Refining a minibinder against a TPR repeat-containing protein

The binder covers a largely hydrophobic surface of helices and connecting loops on a TPR repeat-containing protein from Alphaproteobacteria, and also touches the target's N-terminal helix. It is a minibinder of 63 residues, arranged in three helices. All structures and outcomes here come from computation, with nothing measured in the laboratory.

Target sequence: MRALAFGIALFWATVAGAVDTPPSTKLPDLSQIRAQIYSGDYETALTGLAELSQTVKHADLYNLLGYTTRKLDRLEDSARWYREALYYDPSHRGALEYQGELFLQTGDLAGAKANLGMLDLFCPTGCPERDTLAKAIAASEKPKG

Starting binder: MNLTKEELEEKFKEAFVKALIKIAKARGESDDSDEEIKESAEWIAKNYPPPVLERILLMILAQ

Modelled complex:
Amino acid sequence: MRALAFGIALFWATVAGAVDTPPSTKLPDLSQIRAQIYSGDYETALTGLAELSQTVKHADLYNLLGYTTRKLDRLEDSARWYREALYYDPSHRGALEYQGELFLQTGDLAGAKANLGMLDLFCPTGCPERDTLAKAIAASEKPKG
Amino acid sequence: MNLTKEELEEKFKEAFVKALIKIAKARGESDDSDEEIKESAEWIAKNYPPPVLERILLMILAQ
């Protein structure tokens, strides 16, 4: 498995001329923005996050943008930000969980299950993000009758 | 290497799906059926660009 997958990855990189995904920039201190989110001040948090996004490229920032815009019911924006987060770090446990919950909210059960599969792969011994999404998926599949 | 870029991308995604299915089944951590595991692997292959798919495999195998 590893040799085949590793050989396929190297083959693709050389043939397609593709390079790695764009590198992340350094993440500034987000303590104040995280506190605003924790206290429910999402509009203030979004203002700060949007300003930072003009120069900062980092999965953690994009994850907070996805979360904050979802809390403000800006679901299309939220979908784009989670996609950006996972482009920069496809193993980001928080983004996988929260995008999975967004998929359920917008009726994309297949996407939510795919994110759970990603969490299974990146959390082989389990993690809270995986458990939370699994519960959300199970709840969404319960018949109301 | 006489294949087009599009043909090579398709072959890479097919190999990615097969690899992901084997890893998921070997680890035994999913309650999903074989078909559900396949559907998830195909969804992932469809929804990420090839450089990200390559990175996913490398990250999984490095664990």
């Amino acid at each position: 498995m590893r040799a085949l997958a590793f050989g396929i990855a190297l083959f693709w990189a050389t043939v397609a001329g593709a390079v790695d995904t764009p590198p992340s920039t350094k993440l500034p201190d987000l303590s104040q923005i995280r506190a605003q989110i924790y206290s429910g001040d999402y509009e203030t948090a979004l203002t700060g996050l949007a300003e930072l996004s003009q120069t900062v490229k980092h999965a953690d920032l994009y994850n907070l943008l996805g979360y904050t815009t979802r809390k403000l019911d800006r679901l299309e924006d939220s979908a784009r930000w989670y996609r950006e987060a996972l482009y920069y770090d496809p193993s980001h446990r928080g983004a996988l969980e929260y995008q999975g919950e967004l998929f359920l909210q917008t009726g994309d059960l297949a996407g939510a299950k795919a994110n759970l599969g990603m969490l299974d792969l990146f959390c082989p011994t389990g993690c809270p993000e995986r458990d939370t999404l699994a519960k959300a998926i199970a709840a969404s599949e319960k018949p109301k009758g | 290497m006489n294949l087009t870029k599009e043909e090579l991308e398709e072959k890479f995604k097919e190999a990615f799906v097969k690899a992901l299915i084997k890893i998921a089944k070997a680890r035994g951590e999913s309650d999903d059926s074989d078909e559900e595991i396949k559907e998830s692997a195909e969804w992932i292959a469809k929804n990420y660009p090839p450089p990200v798919l390559e990175r996913i495999l490398l990250m999984i195998l490095a664990q």

At the start, binder helix 1 reaches from target Trp12 and Val15 to Leu121, helix 2 lies against target Ala110, Ala114 and Met118, and helix 3 crosses target Pro90 and Phe122. Each step modifies the reference, meaning the best design so far, and is compared with it. Changes carry forward only when a variant becomes the new reference.

Step 1 makes Y48F, which underperforms the starting design in silico by a wide margin. Binder Tyr48 sits in a loop against target Leu86, and phenylalanine keeps that contact. The missing hydroxyl may matter, although the contacts do not show why.

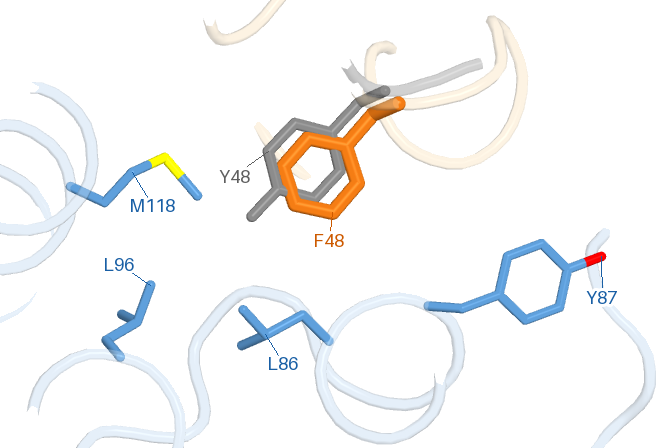
Y48F near target Leu86, Tyr87, Leu96 and Met118, with the old side chain gray, the new one orange and the target's residues blue. The close-ups each come from a single predicted structure, whose polar contacts are dashed; the text counts only contacts that most of the models share.

Step 2, E29F/E35K, outperforms the reference in silico and replaces it. The binder's loop residue Glu29 lies against target Pro124, whereas Phe29 rests on Asp120. Removing a negative charge near that aspartate could help. Position 35, in binder helix 2, has no lasting target contact before or after, but the two changes arrive together and neither can take the credit alone.

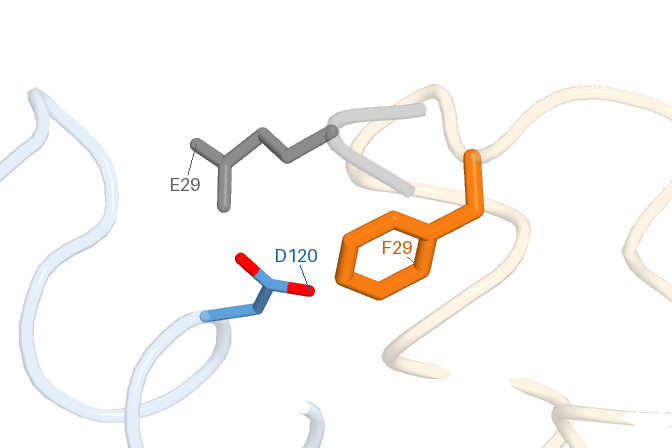
E29F beside target Asp120, with the old binder overlaid on the new pose.

In step 3, E36D/I56M underperforms in silico. Either acid at binder position 36 only grazes target Lys113, and Met56 in helix 3 meets target Pro90 and Met118 as isoleucine does. Elsewhere, binder Ile44 gains target Ala114, but binder Lys22 leaves target Met1 and binder Gln63 loses its hydrogen bond to the target's Leu121 backbone. The longer methionine may disturb how helix 3 sits.

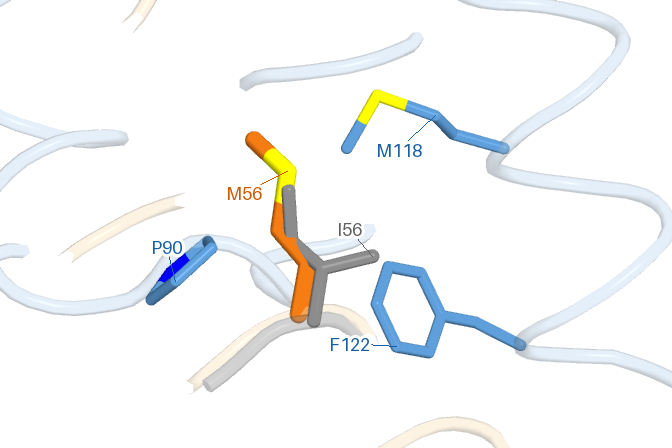
I56M among target Pro90, Met118 and Phe122.

Step 4 introduces K22Y/I44N and roughly matches the reference in silico, so neither change is kept. Tyr22 in binder helix 1 still touches target Met1, and Asn44 in helix 2 still touches Met118. Binder Ile37 gains target Gly117 and Leu121, while the binder's Tyr48 and Pro49 lose target Leu86 and Tyr87, and its Glu36 approaches the similarly charged target Asp120. These effects may cancel.

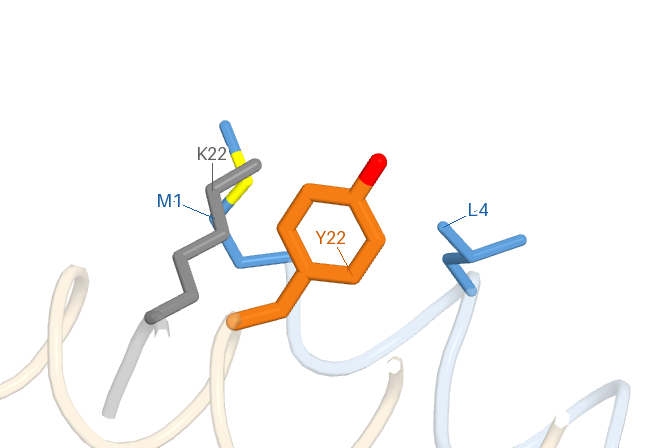
K22Y next to target Met1 and Leu4.

With L61Y, step 5 performs about level with the reference in silico and is set aside. Leu61 in binder helix 3 touches target Ala5, while the tyrosine finds no stable partner. That small hydrophobic contact appears dispensable.

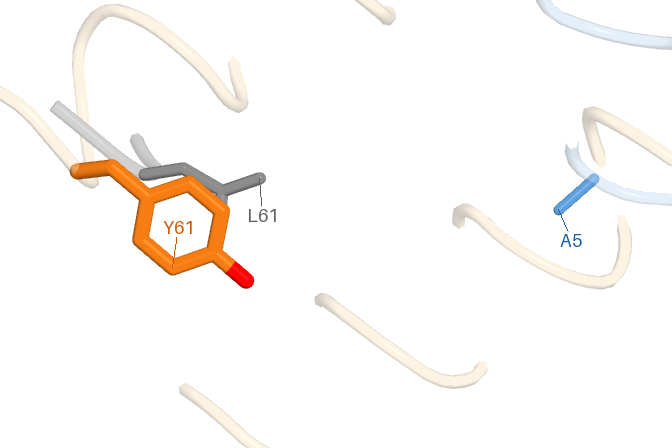
L61Y and target Ala5.

Step 6 combines L8E/L20Y/R27M, all in helix 1, and underperforms in silico. Binder Leu8 rests on target Phe11 and Val15, a greasy patch that charged Glu8 does not hold. Tyr20 stays on target Leu121, but Met27 only brushes that residue and cannot donate arginine's hydrogen bond to its backbone. The binder also loses target Met1 and Ile8 contacts while gaining others at Ser91 and Ala114. Any of the losses could contribute.

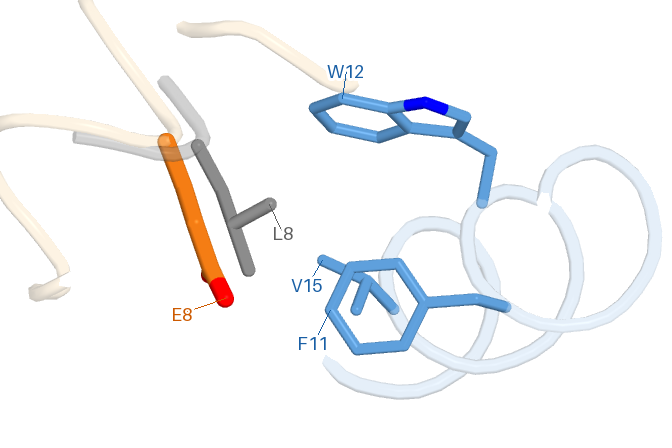
L8E facing target Phe11, Trp12 and Val15.

Step 7 tries L8M/E54D, and the variant underperforms in silico. Binder Met8 keeps target Val15 but loses Phe11. In helix 3, Asp54 retains the contact with target Ala9 and adds a hydrogen bond to its backbone, while binder Glu9 reaches target Trp12. Poorer packing at position 8 might outweigh these additions, though the pair does not isolate it.

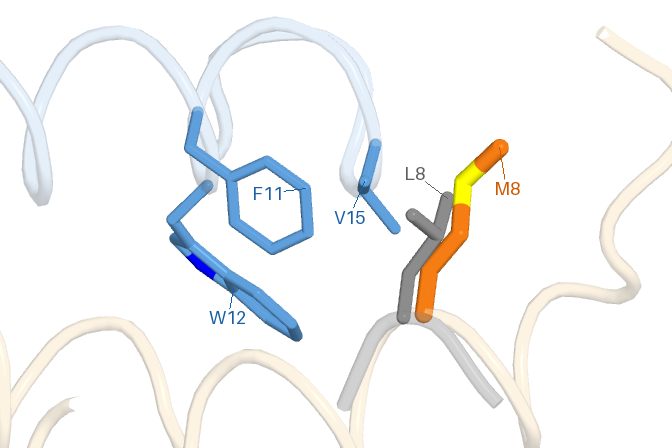
L8M alongside target Phe11, Trp12 and Val15.

In step 8, R55I/I60V severely underperforms in silico. In the reference, binder Arg55 hydrogen-bonds to target Thr21 and the backbones of Tyr87 and Tyr88, while binder Ile60 lies on target Leu121 and Phe122. The variant cannot be placed reliably, so its contacts are unknown. Isoleucine cannot form arginine's side-chain hydrogen bonds and valine has less reach than isoleucine, so helix 3 plausibly loses both polar and hydrophobic support.

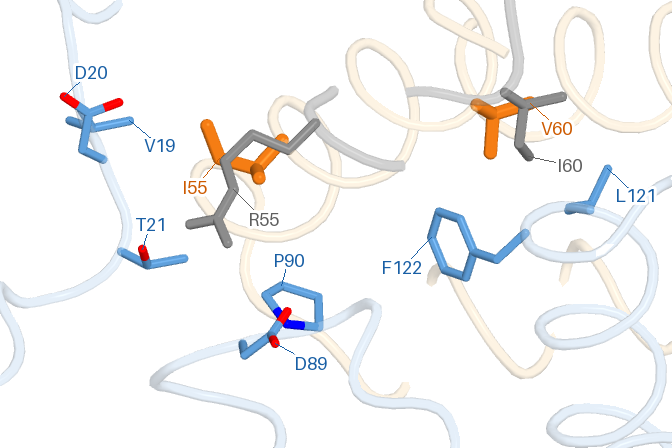
R55I/I60V with target Val19, Asp20, Thr21, Asp89, Pro90, Leu121 and Phe122.

Step 9 makes I56L alone, which underperforms by a large margin in silico. Binder Leu56 still meets target Pro90 and Met118, and the only contact lost is between binder Lys22 and target Met1. That hardly explains the drop. Together with the methionine variant, it suggests that this site favors isoleucine's particular shape, branched close to the backbone.

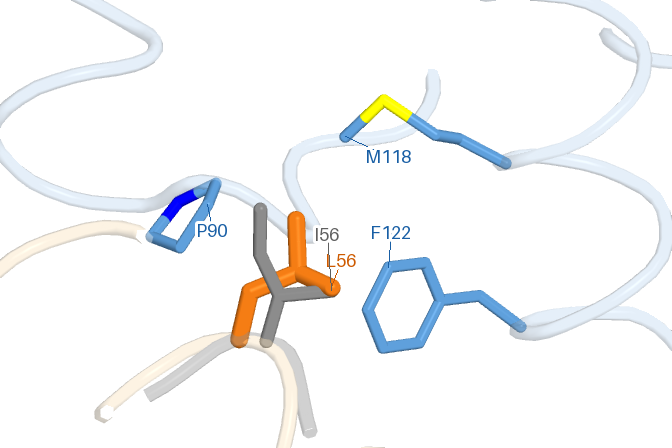
I56L beside target Pro90, Met118 and Phe122.

Step 10, W43A/Y48L, greatly underperforms in silico. Trp43 in binder helix 2 spreads over target Phe103, Ala110, Gly111 and Ala114, and binder Tyr48 touches target Leu86. With both replaced, no trustworthy binding arrangement emerges. Small target residues leave room for a broad ring that alanine cannot supply, but position 48 is sensitive on its own, so either change could be responsible.

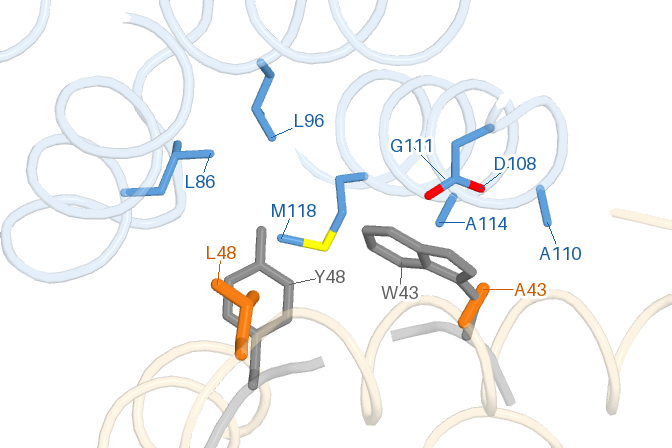
W43A/Y48L near target Leu86, Leu96, Ala110, Gly111, Ala114 and Met118.

Step 11 makes S40N, which outperforms the reference in silico and carries forward. Ser40 in binder helix 2 touches target Ala114. Asparagine preserves that contact and adds a hydrogen bond to the backbone of target Lys113. The gain belongs to this single change, probably because the amide reaches a partner too distant for serine.

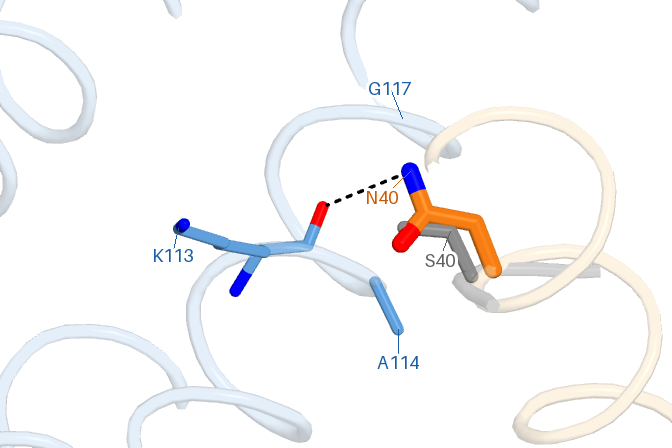
S40N against target Lys113, Ala114 and Gly117.

In step 12, A19K/S33V/Q63M outperforms in silico, giving a new reference. Binder position 19 in helix 1 moves from target Leu4 to Leu121. At the binder's C-terminus, Met63 trades glutamine's hydrogen bond to the target backbone for packing against Leu121 and Phe122. Position 33 in helix 2 remains without a steady partner.

The binder also shifts as a whole. Its Phe16 gains target Gly117 and Leu121, and its Leu20 gains Asp120, while its Leu8 and Phe12 give up contacts with the target's N-terminal helix. Fuller coverage around target Leu121 may explain the gain, which cannot be assigned to one change from this step.

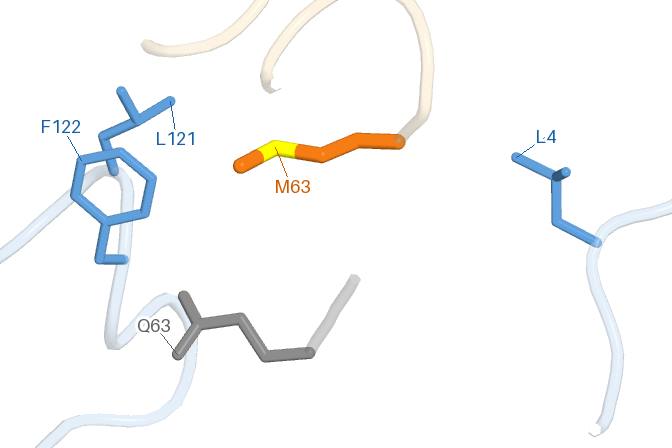
Q63M with target Leu4, Leu121 and Phe122, the old binder superimposed on the new pose.

Step 13 introduces M59Y and underperforms heavily in silico. Met59 in binder helix 3 touches target Phe122, and tyrosine adds Pro90 and Ser91. However, the binder shifts, regaining target Ile8, Val15 and Leu86 while its Phe16 and Lys19 leave the Leu121 patch. The rigid ring seems to win local contacts at the expense of the overall fit.

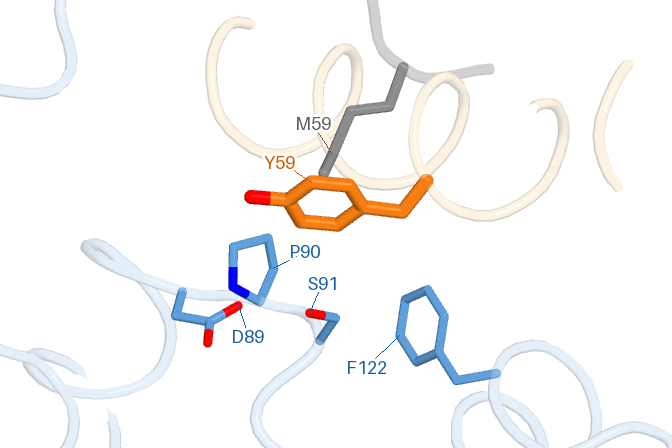
M59Y near target Asp89, Pro90, Ser91 and Phe122, with the old binder overlaid on the new pose.

R27N, in step 14, is about even with the reference in silico and is not adopted. Binder Arg27 now forms a salt bridge with target Asp120 and hydrogen-bonds to the backbones of Cys123 and Pro124, but also lies near the positive target Arg130. Asparagine keeps only the bond to Pro124. Relief from repulsion may offset the lost attractions.

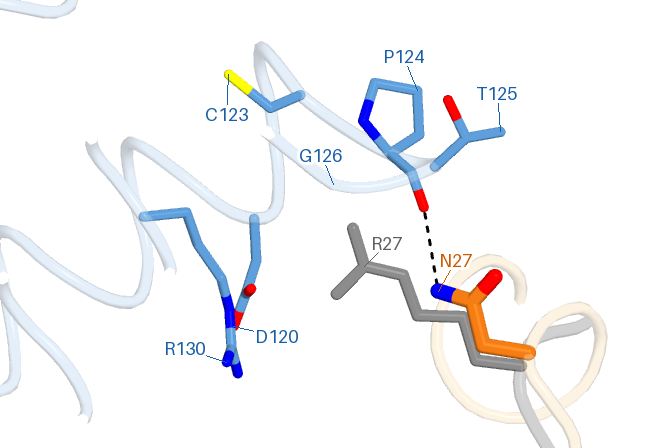
R27N among target Asp120, Cys123, Pro124 and Arg130.

Step 15 pairs D34Y/M59E, which underperforms in silico. Position 34 in binder helix 2 makes no persistent contact with either side chain. Binder Glu59 touches target Phe122 as methionine does, so the contacts offer little explanation. Placing a charge against that hydrophobic ring is a plausible cost.

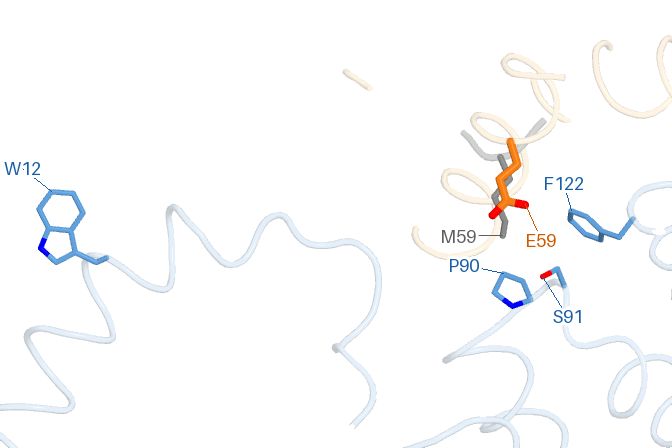
M59E with target Trp12, Pro90, Ser91 and Phe122.

In step 16, K19M/V52M/M59F underperforms by far in silico. Binder Met19 contacts target Leu4 instead of Leu121. In helix 3, Met52 adds target Leu86 to Tyr87 and Pro90, and Phe59 adds target Asp89 and Pro90 to Phe122. The binder moves, forming new hydrogen bonds to target Arg83 and Leu121, but its Phe16 loses target Gly117 and Leu121 and its Leu20 loses Asp120. As with M59Y, displacement of helix 1 may outweigh the additions.

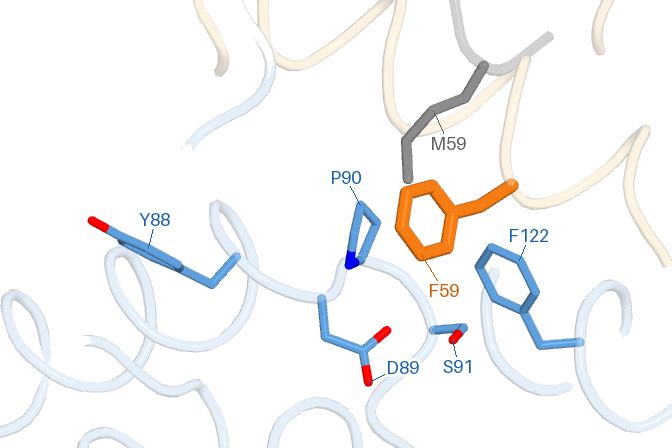
M59F beside target Tyr88, Asp89, Pro90, Ser91 and Phe122, with the old binder aligned to the new pose.

Step 17 tests M59W/A62V, and the result sharply underperforms in silico. In the reference, binder Met59 meets target Phe122, and Ala62, also in helix 3, just skims target Trp12. The variant's placement is too uncertain to assign contacts. Every aromatic tried at position 59 accompanies a large drop, suggesting limited room for a ring, although only tyrosine is tested alone.

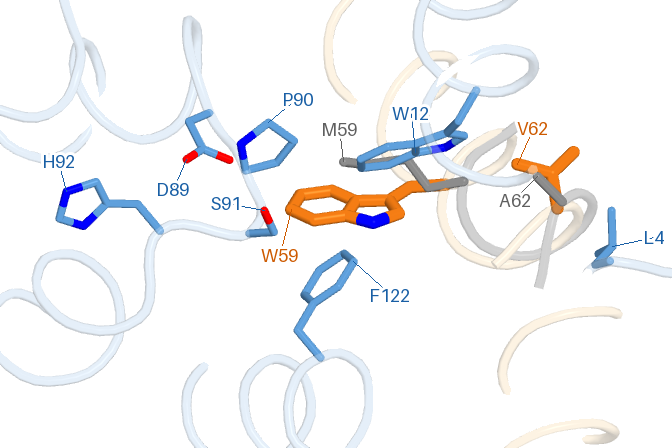
M59W/A62V near target Leu4, Trp12, Pro90 and Phe122, with the variant overlaid on the earlier design's pose.

With L20K/A62F, step 18 strongly underperforms in silico. Binder Leu20 lies against target Asp120 and Leu121. Lysine forms a salt bridge with Asp120 and touches Gly117, but leaves Leu121, while binder Phe62 settles on target Trp12. Binder Phe16, Arg27 and Tyr48 lose packing against target Gly117, Pro124 and Met118, respectively. The new interactions apparently cannot repay this scattered loss.

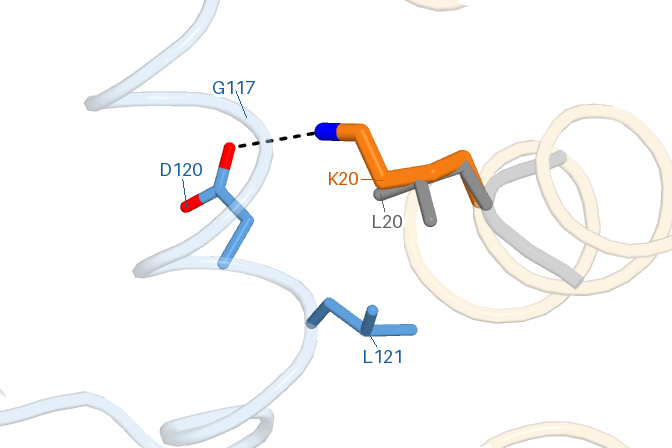
L20K facing target Gly117, Asp120 and Leu121.

Step 19 makes K19M alone, which underperforms in silico by a wide margin. Binder Lys19 rests on target Leu121, whereas methionine makes only glancing contact with target Ile8. The binder shifts, and its Phe16 and Leu20 lose the contacts gained in step 12, despite new ones from its Arg27, Ile60 and Met63. Since the alanine and methionine designs both place position 19 by the target's N-terminal helix, lysine may favor the other arrangement, with its hydrocarbon stem on Leu121 and its charged tip in water.

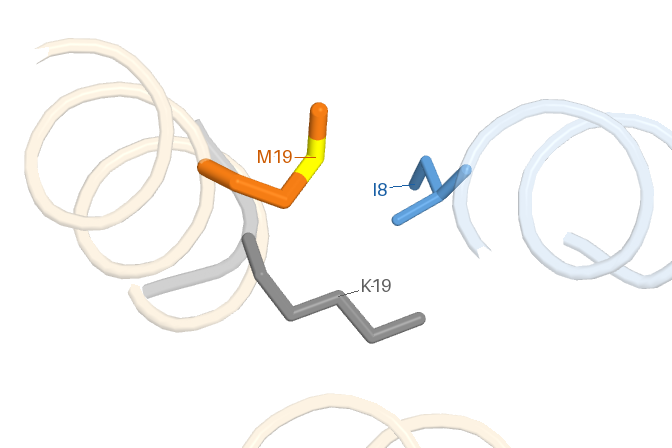
K19M and target Ile8, with the old binder superimposed on the new pose.

The best design overall is the reference from step 12, carrying A19K/E29F/S33V/E35K/S40N/Q63M. It far outperforms the starting binder in silico, and its interface is predicted with confidence.

Final binder: MNLTKEELEEKFKEAFVKKLIKIAKARGFSDDVDKEIKENAEWIAKNYPPPVLERILLMILAM

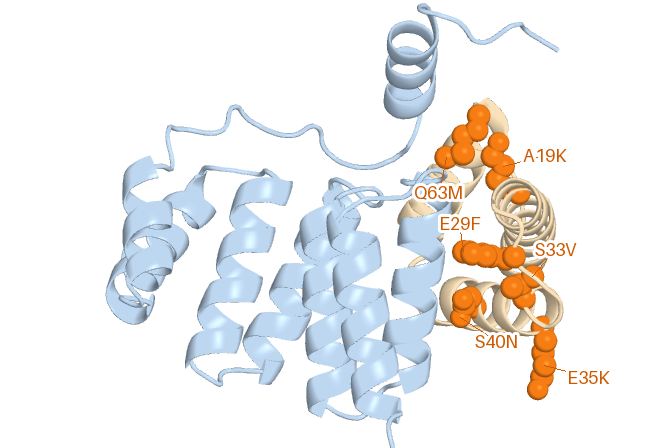
The whole final complex, with the target pale blue, the binder pale orange and side chains that differ from the start shown as orange spheres.

The predictions favor a binder that surrounds target Leu121 and Phe122 with nonpolar surface, supplied here by Phe16, Lys19 and Leu20 from helix 1 and by Met59, Ile60 and Met63 near the C-terminus. They favor lysine at binder position 19, flexible methionine at 59, and isoleucine at 56 against target Pro90 and Met118. On the adjoining surface, the preferred design has tyrosine at 48, a broad Trp43 ring over target Ala110, Gly111 and Ala114, and hydrogen bonds to the target backbone from Asn40 and Arg55. The evidence for Trp43, Arg55, Ile60 and Leu20 comes only from combined changes.

Binder position 27 tolerates asparagine, and position 61 tolerates tyrosine in an earlier reference. The predictions disfavor phenylalanine at 48, leucine at 56, methionine at 19, and the variants with a ring or an acid at 59. Above all, they discourage gaining local contacts at the cost of pulling helix 1 off the target's Gly117, Asp120 and Leu121 patch.